Engineer: The target is an archaeal cupin type-2 domain-containing protein, possibly just one domain of it: MRISRLDEVGFEDFVERGSRSASRKTLVMEKFFRLRYYSLEPGGQTPFDIHDYEHVVVVVKGRGSIISREDEAPRIYHVAEGDVIHIGPRDPHQFVNTGNTPFEFLCFSTSSELYVGKVQEALGGKT

The starting binder is a nanobody, numbered sequentially along its chain: QVQLQESGGGLVQAGGSLRLSCAASGRTSSLASMGWFRQAPGTEREFVAAILWNVGNTYYADSVKGRFTISIDKAKNTVYLQMNSLKPEDTAVYYCAATRFGSITNNPDYWGQGTQVTVSS

In silico complex, binder last:
């Protein structure tokens, strides 16, 4: 059993293509899942991303937007402190801080290793 | 409470341009986004474009990308839709919409009354 304090883990800059003014903490890193905490400054964003693994996200502070897509149209959701979001396999998503204070959220993720064989088998080789 | 008033609709020939305006009044400081939808007779209202109020990011339906541009003048609480290279298929009532919380693309909080755009061949 490992116990740590959220406020004792430091932020690191989150620098990937399509990110801006973003930082994160890695709280748990296991073979099949991870837990991270993100902070976006006003106007900050994560990359627009699509993948086979899933997220469960809880907004801890502030407000922002999630940019997604359905069929051939964008989907834009506005979220705030206390909201719980499930991002399923292949759900497009980008987080944007549309507020004027830090937008912070806890992100539970499954790992790609959990889904490689099972997602392919469930889809029957179709996408 | 937010009120939205569209203007700038009308009749235009194919290949032409129109600029729509939507003035917001009331408690506009709580807005997260504004956008445009359209509805042709016998169809469902469809998303056209949106702009995020504070950050200015813009989003478009695939059918209008490259032809339409959404912009905002926050000092005037007004959003614009510049429509270029208009086609007969763009003929619809255009609605301004605004959202405080939730989804602008699914069920916006506020709607305007609509302005007719007619594109003749």
């Amino acid at each position: 059993m490992r116990i740590s304090r959220l406020d004792e883990v430091g932020f690191e800059d989150f620098v990937e293509r399509g990110s801006r003014s973003a930082s994160r903490k890695t709280l748990v890193m296991e073979k099949f899942f991870r837990l991270r905490y993100y902070s976006l400054e006003p106007g900050g964003q994560t990359p627009f991303d699509i993948h086979d693994y899933e997220h469960v996200v809880v907004v801890v502070k502030g407000r922002g937007s999630i940019i997604s897509r359905e069929d051939e149209a964008p989907r834009i959701y506005h979220v705030a402190e206390g909201d719980v979001i499930h991002i399923g396999p292949r759900d497009p998503h980008q987080f944007v801080n549309t507020g004027n204070t830090p937008f912070e959220f806890l992100c539970f993720s499954t790992s790609s290793e959990l889904y490689v064989g099972k997602v392919q088998e469930a889809l029957g080789g179709k996408t | 409470q937010v009120q939205l008033q569209e203007s700038g609709g009308g009749l235009v020939q194919a290949g032409g341009s129109l600029r729509l305006s939507c003035a917001a009044s009331g408690r506009t400081s709580s807005l997260a986004s504004m956008g445009w939808f359209r509805q042709a007779p016998g169809t469902e209202r469809e998303f056209v474009a949106a702009i995020l109020w504070n950050v200015g990011n813009t989003y478009y339906a695939d059918s209008v990308k490259g032809r339409f541009t959404i912009s905002i003048d926050k000092a005037k609480n007004t959003v614009y839709l510049q429509m270029n290279s208009l086609k007969p298929e763009d003929t619809a009532v255009y609605y301004c919409a605004a959202t405080r919380f939730g989804s602008i693309t699914n069920n916006p909080d506020y709607w305007g009354q609509g302005t007719q755009v007619t594109v003749s061949s």

Where does it sit?

Analyst: Every structure and outcome here is a computed prediction, with no assay behind it. The nanobody lies against the target's strands, mainly from Pro74 to His78. Its CDR3 runs alongside the target's Ile76 and His78, hydrogen bonding backbone to backbone. CDR1 also meets His78, CDR2 covers the target's Ile67 and Thr98, and framework Asp62 forms a salt bridge with the target's Arg69.

Engineer: Is Ser103Arg, in CDR3, likely to be harmful to binding?

Analyst: Yes, likely harmful. Serine hydrogen bonds to the backbone of the target's Ile76 and rests against its Tyr77. With arginine, the prediction settles on no reliable pose. A long, charged side chain probably fits poorly so close to the strand.

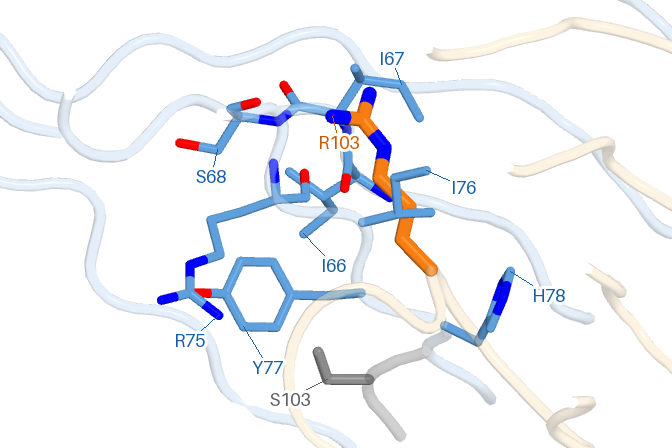
Ser103Arg overlaid on the baseline's pose near the target's Ile76, Tyr77 and His78, with the old side chain gray, the new one orange and target residues blue. The close-ups each come from a single predicted structure, whose polar contacts are dashed; the text counts only contacts that most of the models share.

Engineer: What happens to binding if we go with Ser103Gly?

Analyst: It is predicted to get much weaker, and the placement is again uncertain. Glycine cannot crowd anything, so smallness alone is not enough. It removes the hydroxyl and may loosen the loop.

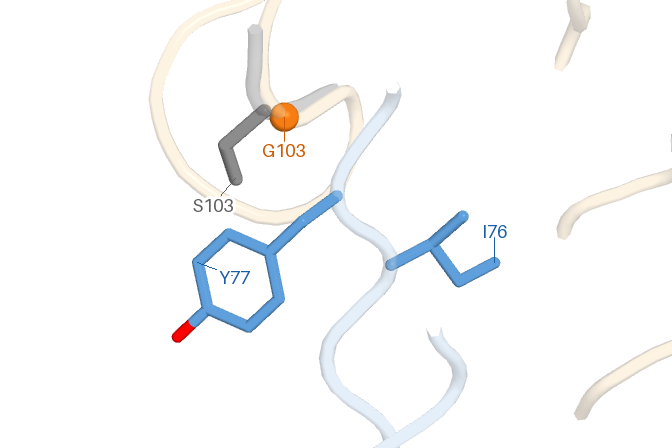
Ser103Gly beside the target's Ile76 and Tyr77.

Engineer: How would Ser103Leu change the interaction with the target?

Analyst: It would weaken it greatly, the model says, leaving no dependable pose. Leucine adds bulk and has no side-chain hydrogen bond to offer. Together, these variants suggest a need for something both small and polar.

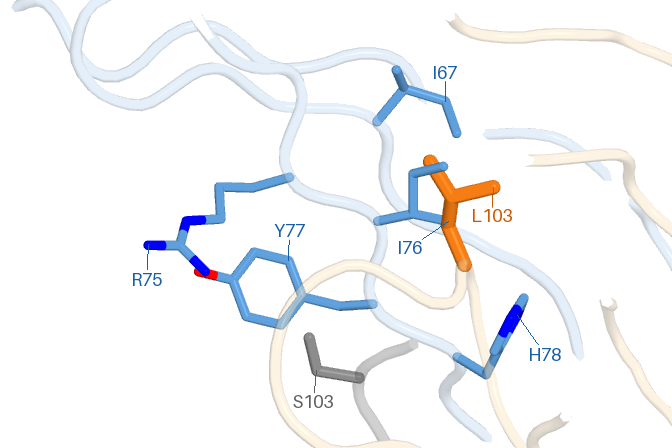
Ser103Leu overlaid on the baseline's pose near the target's Arg75, Ile76 and Tyr77.

Engineer: Is it true that Thr99Ser + Phe101Tyr, both in CDR3, would leave binding unaffected?

Analyst: No, predicted binding would rise, and this becomes the baseline. Phenylalanine only grazes the target's His78, whereas tyrosine hydrogen bonds to the target's Asp83. Ser99 touches His78 less than threonine does. Elsewhere, the binder's Ser30 backbone gains a bond to the target's Arg63, while the Asp62 salt bridge and Gly102's backbone bond to His78 drop out. A hydroxyl meeting a carboxylate is a plausible source of the gain, but neither replacement is tested alone.

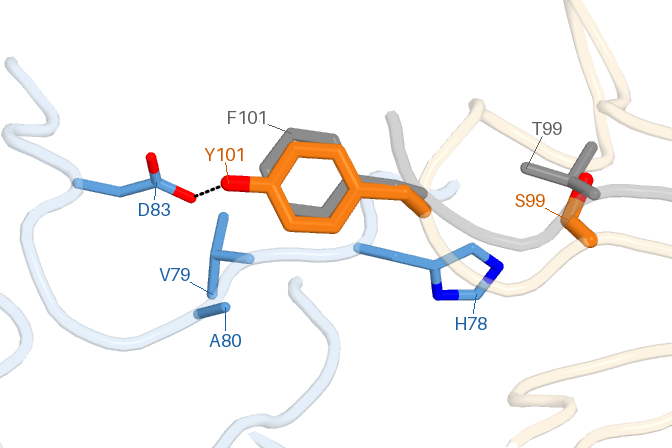
Thr99Ser + Phe101Tyr with the target's His78, Val79, Ala80 and Asp83.

Engineer: How does Ser30Gly + Tyr59Lys fare against the baseline?

Analyst: Far worse in the prediction, with no trustworthy pose. Tyr59, in CDR2, lies on the target's Ile67, Pro74 and Ile76, a nonpolar patch that suits a ring better than a charge. Glycine could in principle keep Ser30's backbone bond, so I suspect the lysine, though the pair cannot be separated.

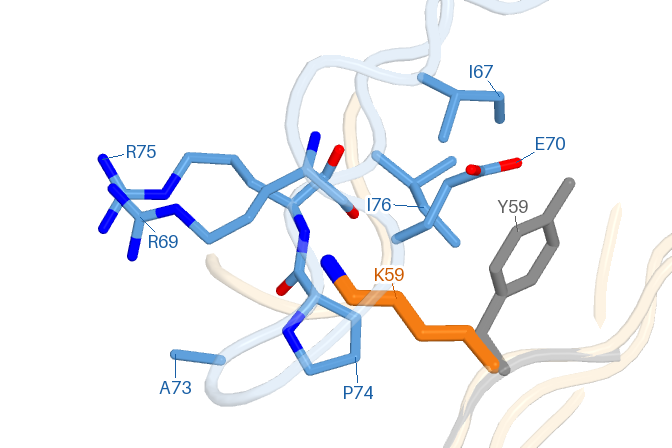
Tyr59Lys overlaid on the baseline's pose near the target's Ile67, Pro74 and Ile76.

Engineer: Is Ala32Arg, in CDR1, likely to hurt binding?

Analyst: Yes, likely very harmful. Alanine's methyl group sits against the target's His78, and the arginine variant cannot be placed with confidence. There may be too little room, and the target's nearby Arg63 could repel another positive charge.

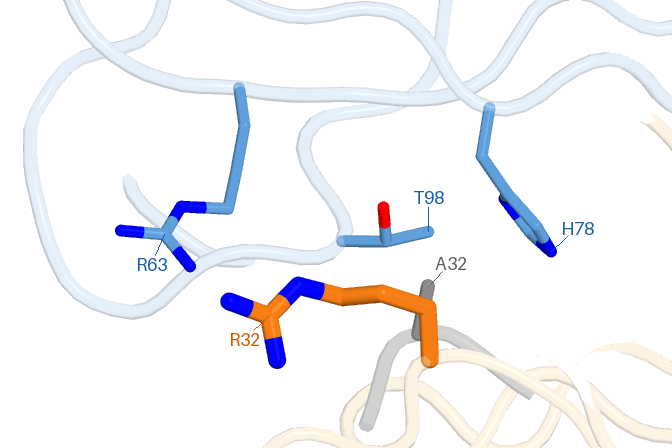
Ala32Arg with the target's Arg63, His78 and Thr98.

Engineer: What happens if we go with Asn106Leu in CDR3?

Analyst: Nothing really; predicted binding is roughly unchanged, so the baseline stays. Asparagine brushes the target's Arg75, and leucine brushes its Tyr77 instead. Gly102's backbone bond returns and neighboring packing increases, without a clear benefit. Leucine itself seems to find little to hold.

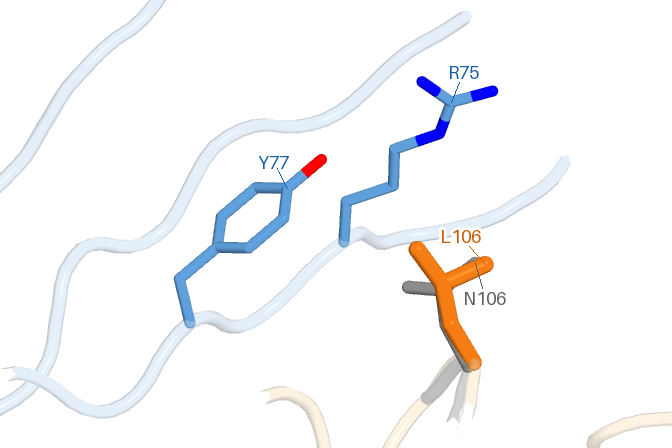
Asn106Leu with the target's Arg75 and Tyr77.

Engineer: How would Ser33His, in CDR1, change the interaction?

Analyst: It is expected to weaken it severely. Serine hydrogen bonds to the target's His78, while histidine yields no convincing pose. Histidine can form hydrogen bonds too, but its ring is probably too large for the spacing that a short hydroxyl suits.

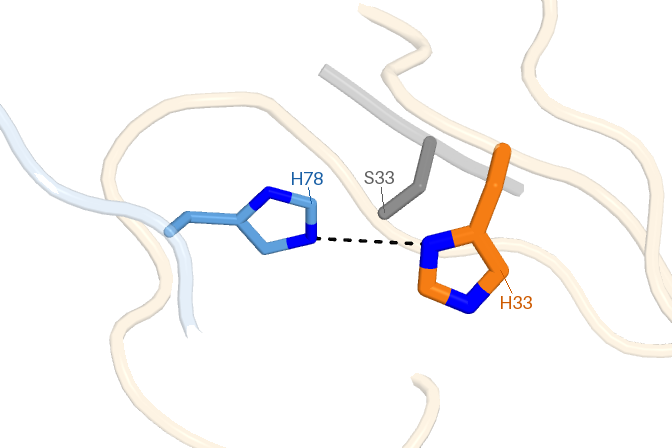
Ser33His beside the target's His78.

Engineer: Is it true that Ser30Ala + Gly102Ser would leave binding unaffected?

Analyst: No, computed binding would drop sharply, and the pose becomes unreliable. In the baseline, Ser30 reaches the target's Arg63 through its backbone, and Gly102 lightly touches the target's His78. Any side chain at 102 might crowd the strand or strain the loop. However, Ser30 changes too, as it does in the earlier unfavorable pair, so either position could be responsible.

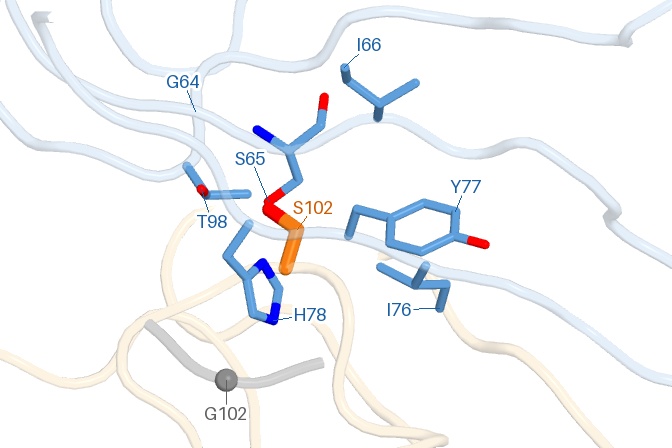
Gly102Ser overlaid on the baseline's pose near the target's Ile76, Tyr77 and His78.

Engineer: Briefly, how does Asn106Gln compare with the baseline?

Analyst: It fares better in the model and is carried forward. Where asparagine only skims the target's Arg75, glutamine hydrogen bonds to it, presumably because an extra methylene brings the amide within reach. Gly102's backbone bond to the target's His78 and Ser103's packing on its Tyr77 also return. Leucine restores those too without a gain, which points to the new bond as the difference.

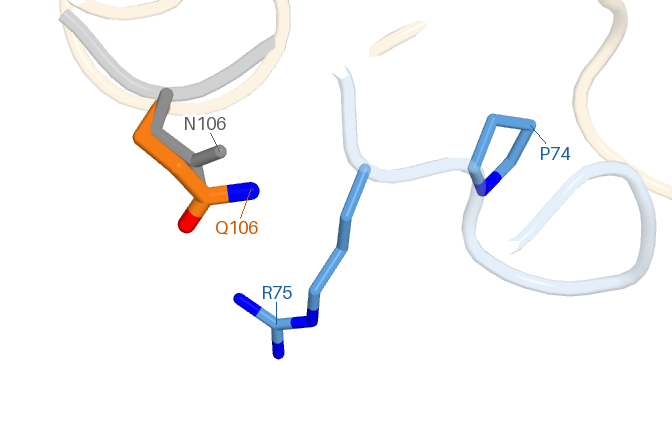
Asn106Gln with the target's Pro74 and Arg75.

Engineer: Is Ser103Thr likely to be harmful?

Analyst: Yes, likely harmful, so serine stays. Threonine keeps both the bond to the target's Ile76 backbone and the packing on its Tyr77, and the binder's Arg100 even gains a backbone bond to the target's Arg63. The contacts don't explain the loss, though the branched side chain might strain the loop.

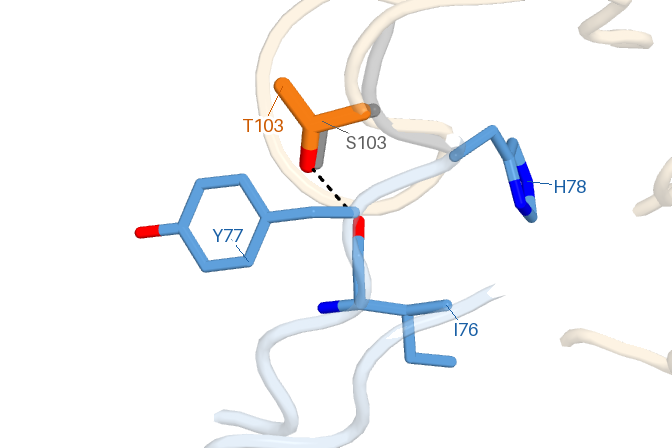
Ser103Thr with the target's Ile76, Tyr77 and His78.

Engineer: What happens to binding with Tyr59Glu?

Analyst: The prediction is much weaker binding, with no settled placement. Tyrosine here lies against the target's Ile67, Glu70, Pro74 and Ile76. Glutamate gives up the ring and would bring a negative charge to a mostly nonpolar patch, close to Glu70. As a lone replacement, it shows that this position matters in the model.

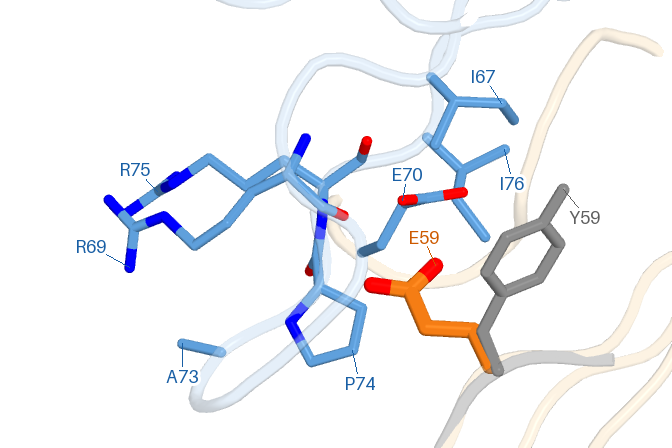
Tyr59Glu overlaid on the baseline's pose near the target's Ile67, Glu70, Pro74 and Ile76.

Engineer: How would Leu52Gly, in CDR2, change the interaction?

Analyst: It would weaken the modelled interaction greatly. Leucine nestles against the target's Val96 and Thr98, and without it no clear pose emerges. Glycine probably leaves a hollow in that packing and makes the loop floppier.

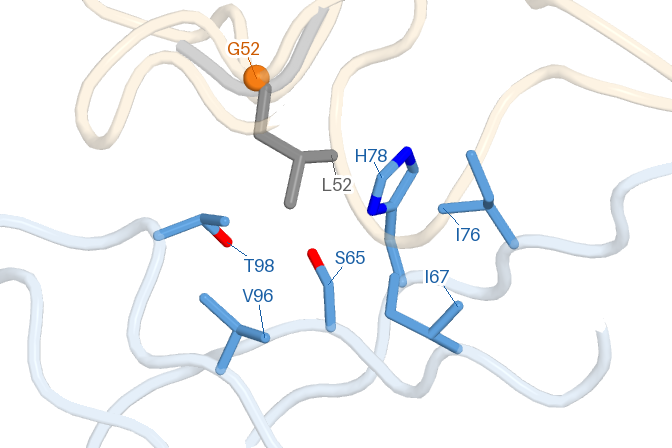
Leu52Gly overlaid on the baseline's pose near the target's Ile67, Val96 and Thr98.

Engineer: Is it true that Ser99Tyr would leave binding unaffected?

Analyst: No, predicted binding would drop. Tyrosine presses on the target's His78, which serine hardly touches, and the Asp62 salt bridge returns. But the binder's Ser30, Leu52 and Asn54 lose their contacts with the target's Arg63, Val96 and Asn100, respectively. The ring may shift the nanobody, gaining contact locally at a cost to CDR1 and CDR2.

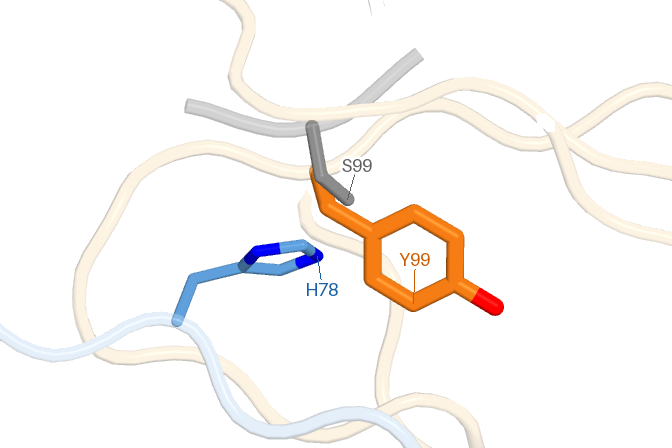
Ser99Tyr beside the target's His78.

Engineer: How does Trp53Ser, in CDR2, fare against the baseline?

Analyst: About equally in the prediction, and tryptophan is kept. Both residues make only glancing contact with the target's Thr98. Despite its size, and despite sitting next to Leu52, the ring appears to contribute little to the interface.

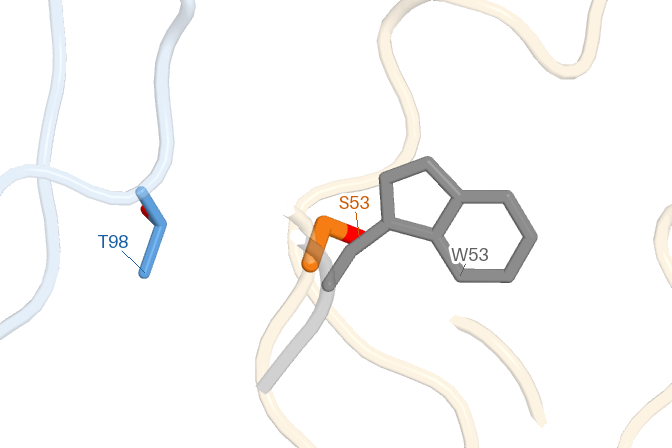
Trp53Ser beside the target's Thr98.

Engineer: Is Ile104Leu, in CDR3, likely to be harmful to binding?

Analyst: No, likely beneficial, and it becomes the baseline. Both residues pack on the target's Ile76, but leucine also restores a backbone-to-backbone bond with it, present at the start and since lost. Moving the branch away from the backbone may let the loop settle against the strand. The binder's Tyr101 regains its bond to the target's Asp83, which had also lapsed, and the Asp62 salt bridge returns. Some contacts go, including the binder's Asn54 bond to the target's Asn100.

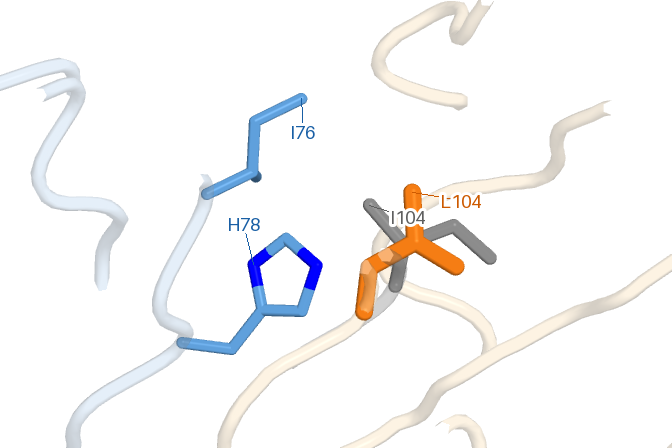
Ile104Leu with the target's Ile76 and His78.

Engineer: Which design comes out best overall?

Analyst: The one carrying Thr99Ser + Phe101Tyr + Ile104Leu + Asn106Gln, all in CDR3: QVQLQESGGGLVQAGGSLRLSCAASGRTSSLASMGWFRQAPGTEREFVAAILWNVGNTYYADSVKGRFTISIDKAKNTVYLQMNSLKPEDTAVYYCAASRYGSLTQNPDYWGQGTQVTVSS

It is predicted to bind far better than the starting nanobody, though confidence in its interface is only moderate.

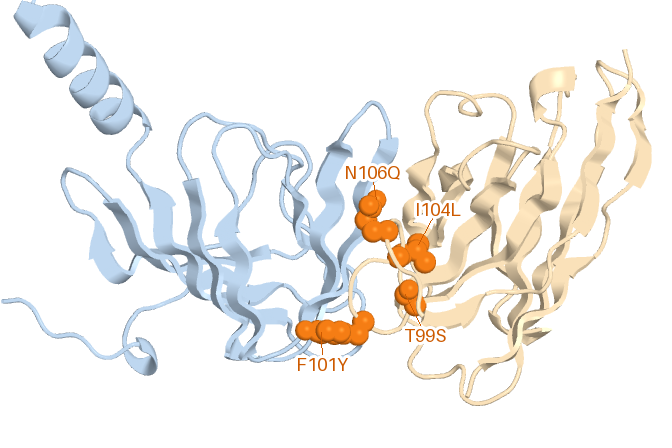
The final complex, with the target pale blue, the binder pale orange and side chains that differ from the start as orange spheres.

Engineer: So what does this target want from a binder?

Analyst: The predictions favor a CDR3 that pairs with the target's backbone at Ile76 and His78. On the binder, that means serine at 103, leucine at 104 and, less certainly, glycine at 102. On either side, they favor polar groups with enough reach: Gln106 for the target's Arg75, and probably Tyr101 for its Asp83.

Around the target's His78, they prefer small residues at binder positions 32, 33 and 99, with a hydroxyl at 33. In CDR2, they favor nonpolar cover, with Leu52 on the target's Val96 and Thr98, and Tyr59 on its Ile67, Pro74 and Ile76, while position 53 looks tolerant. What they disfavor is bulk beside His78, charge in place of Tyr59, stripping away Leu52's side chain, and every tested departure from Ser103, even threonine.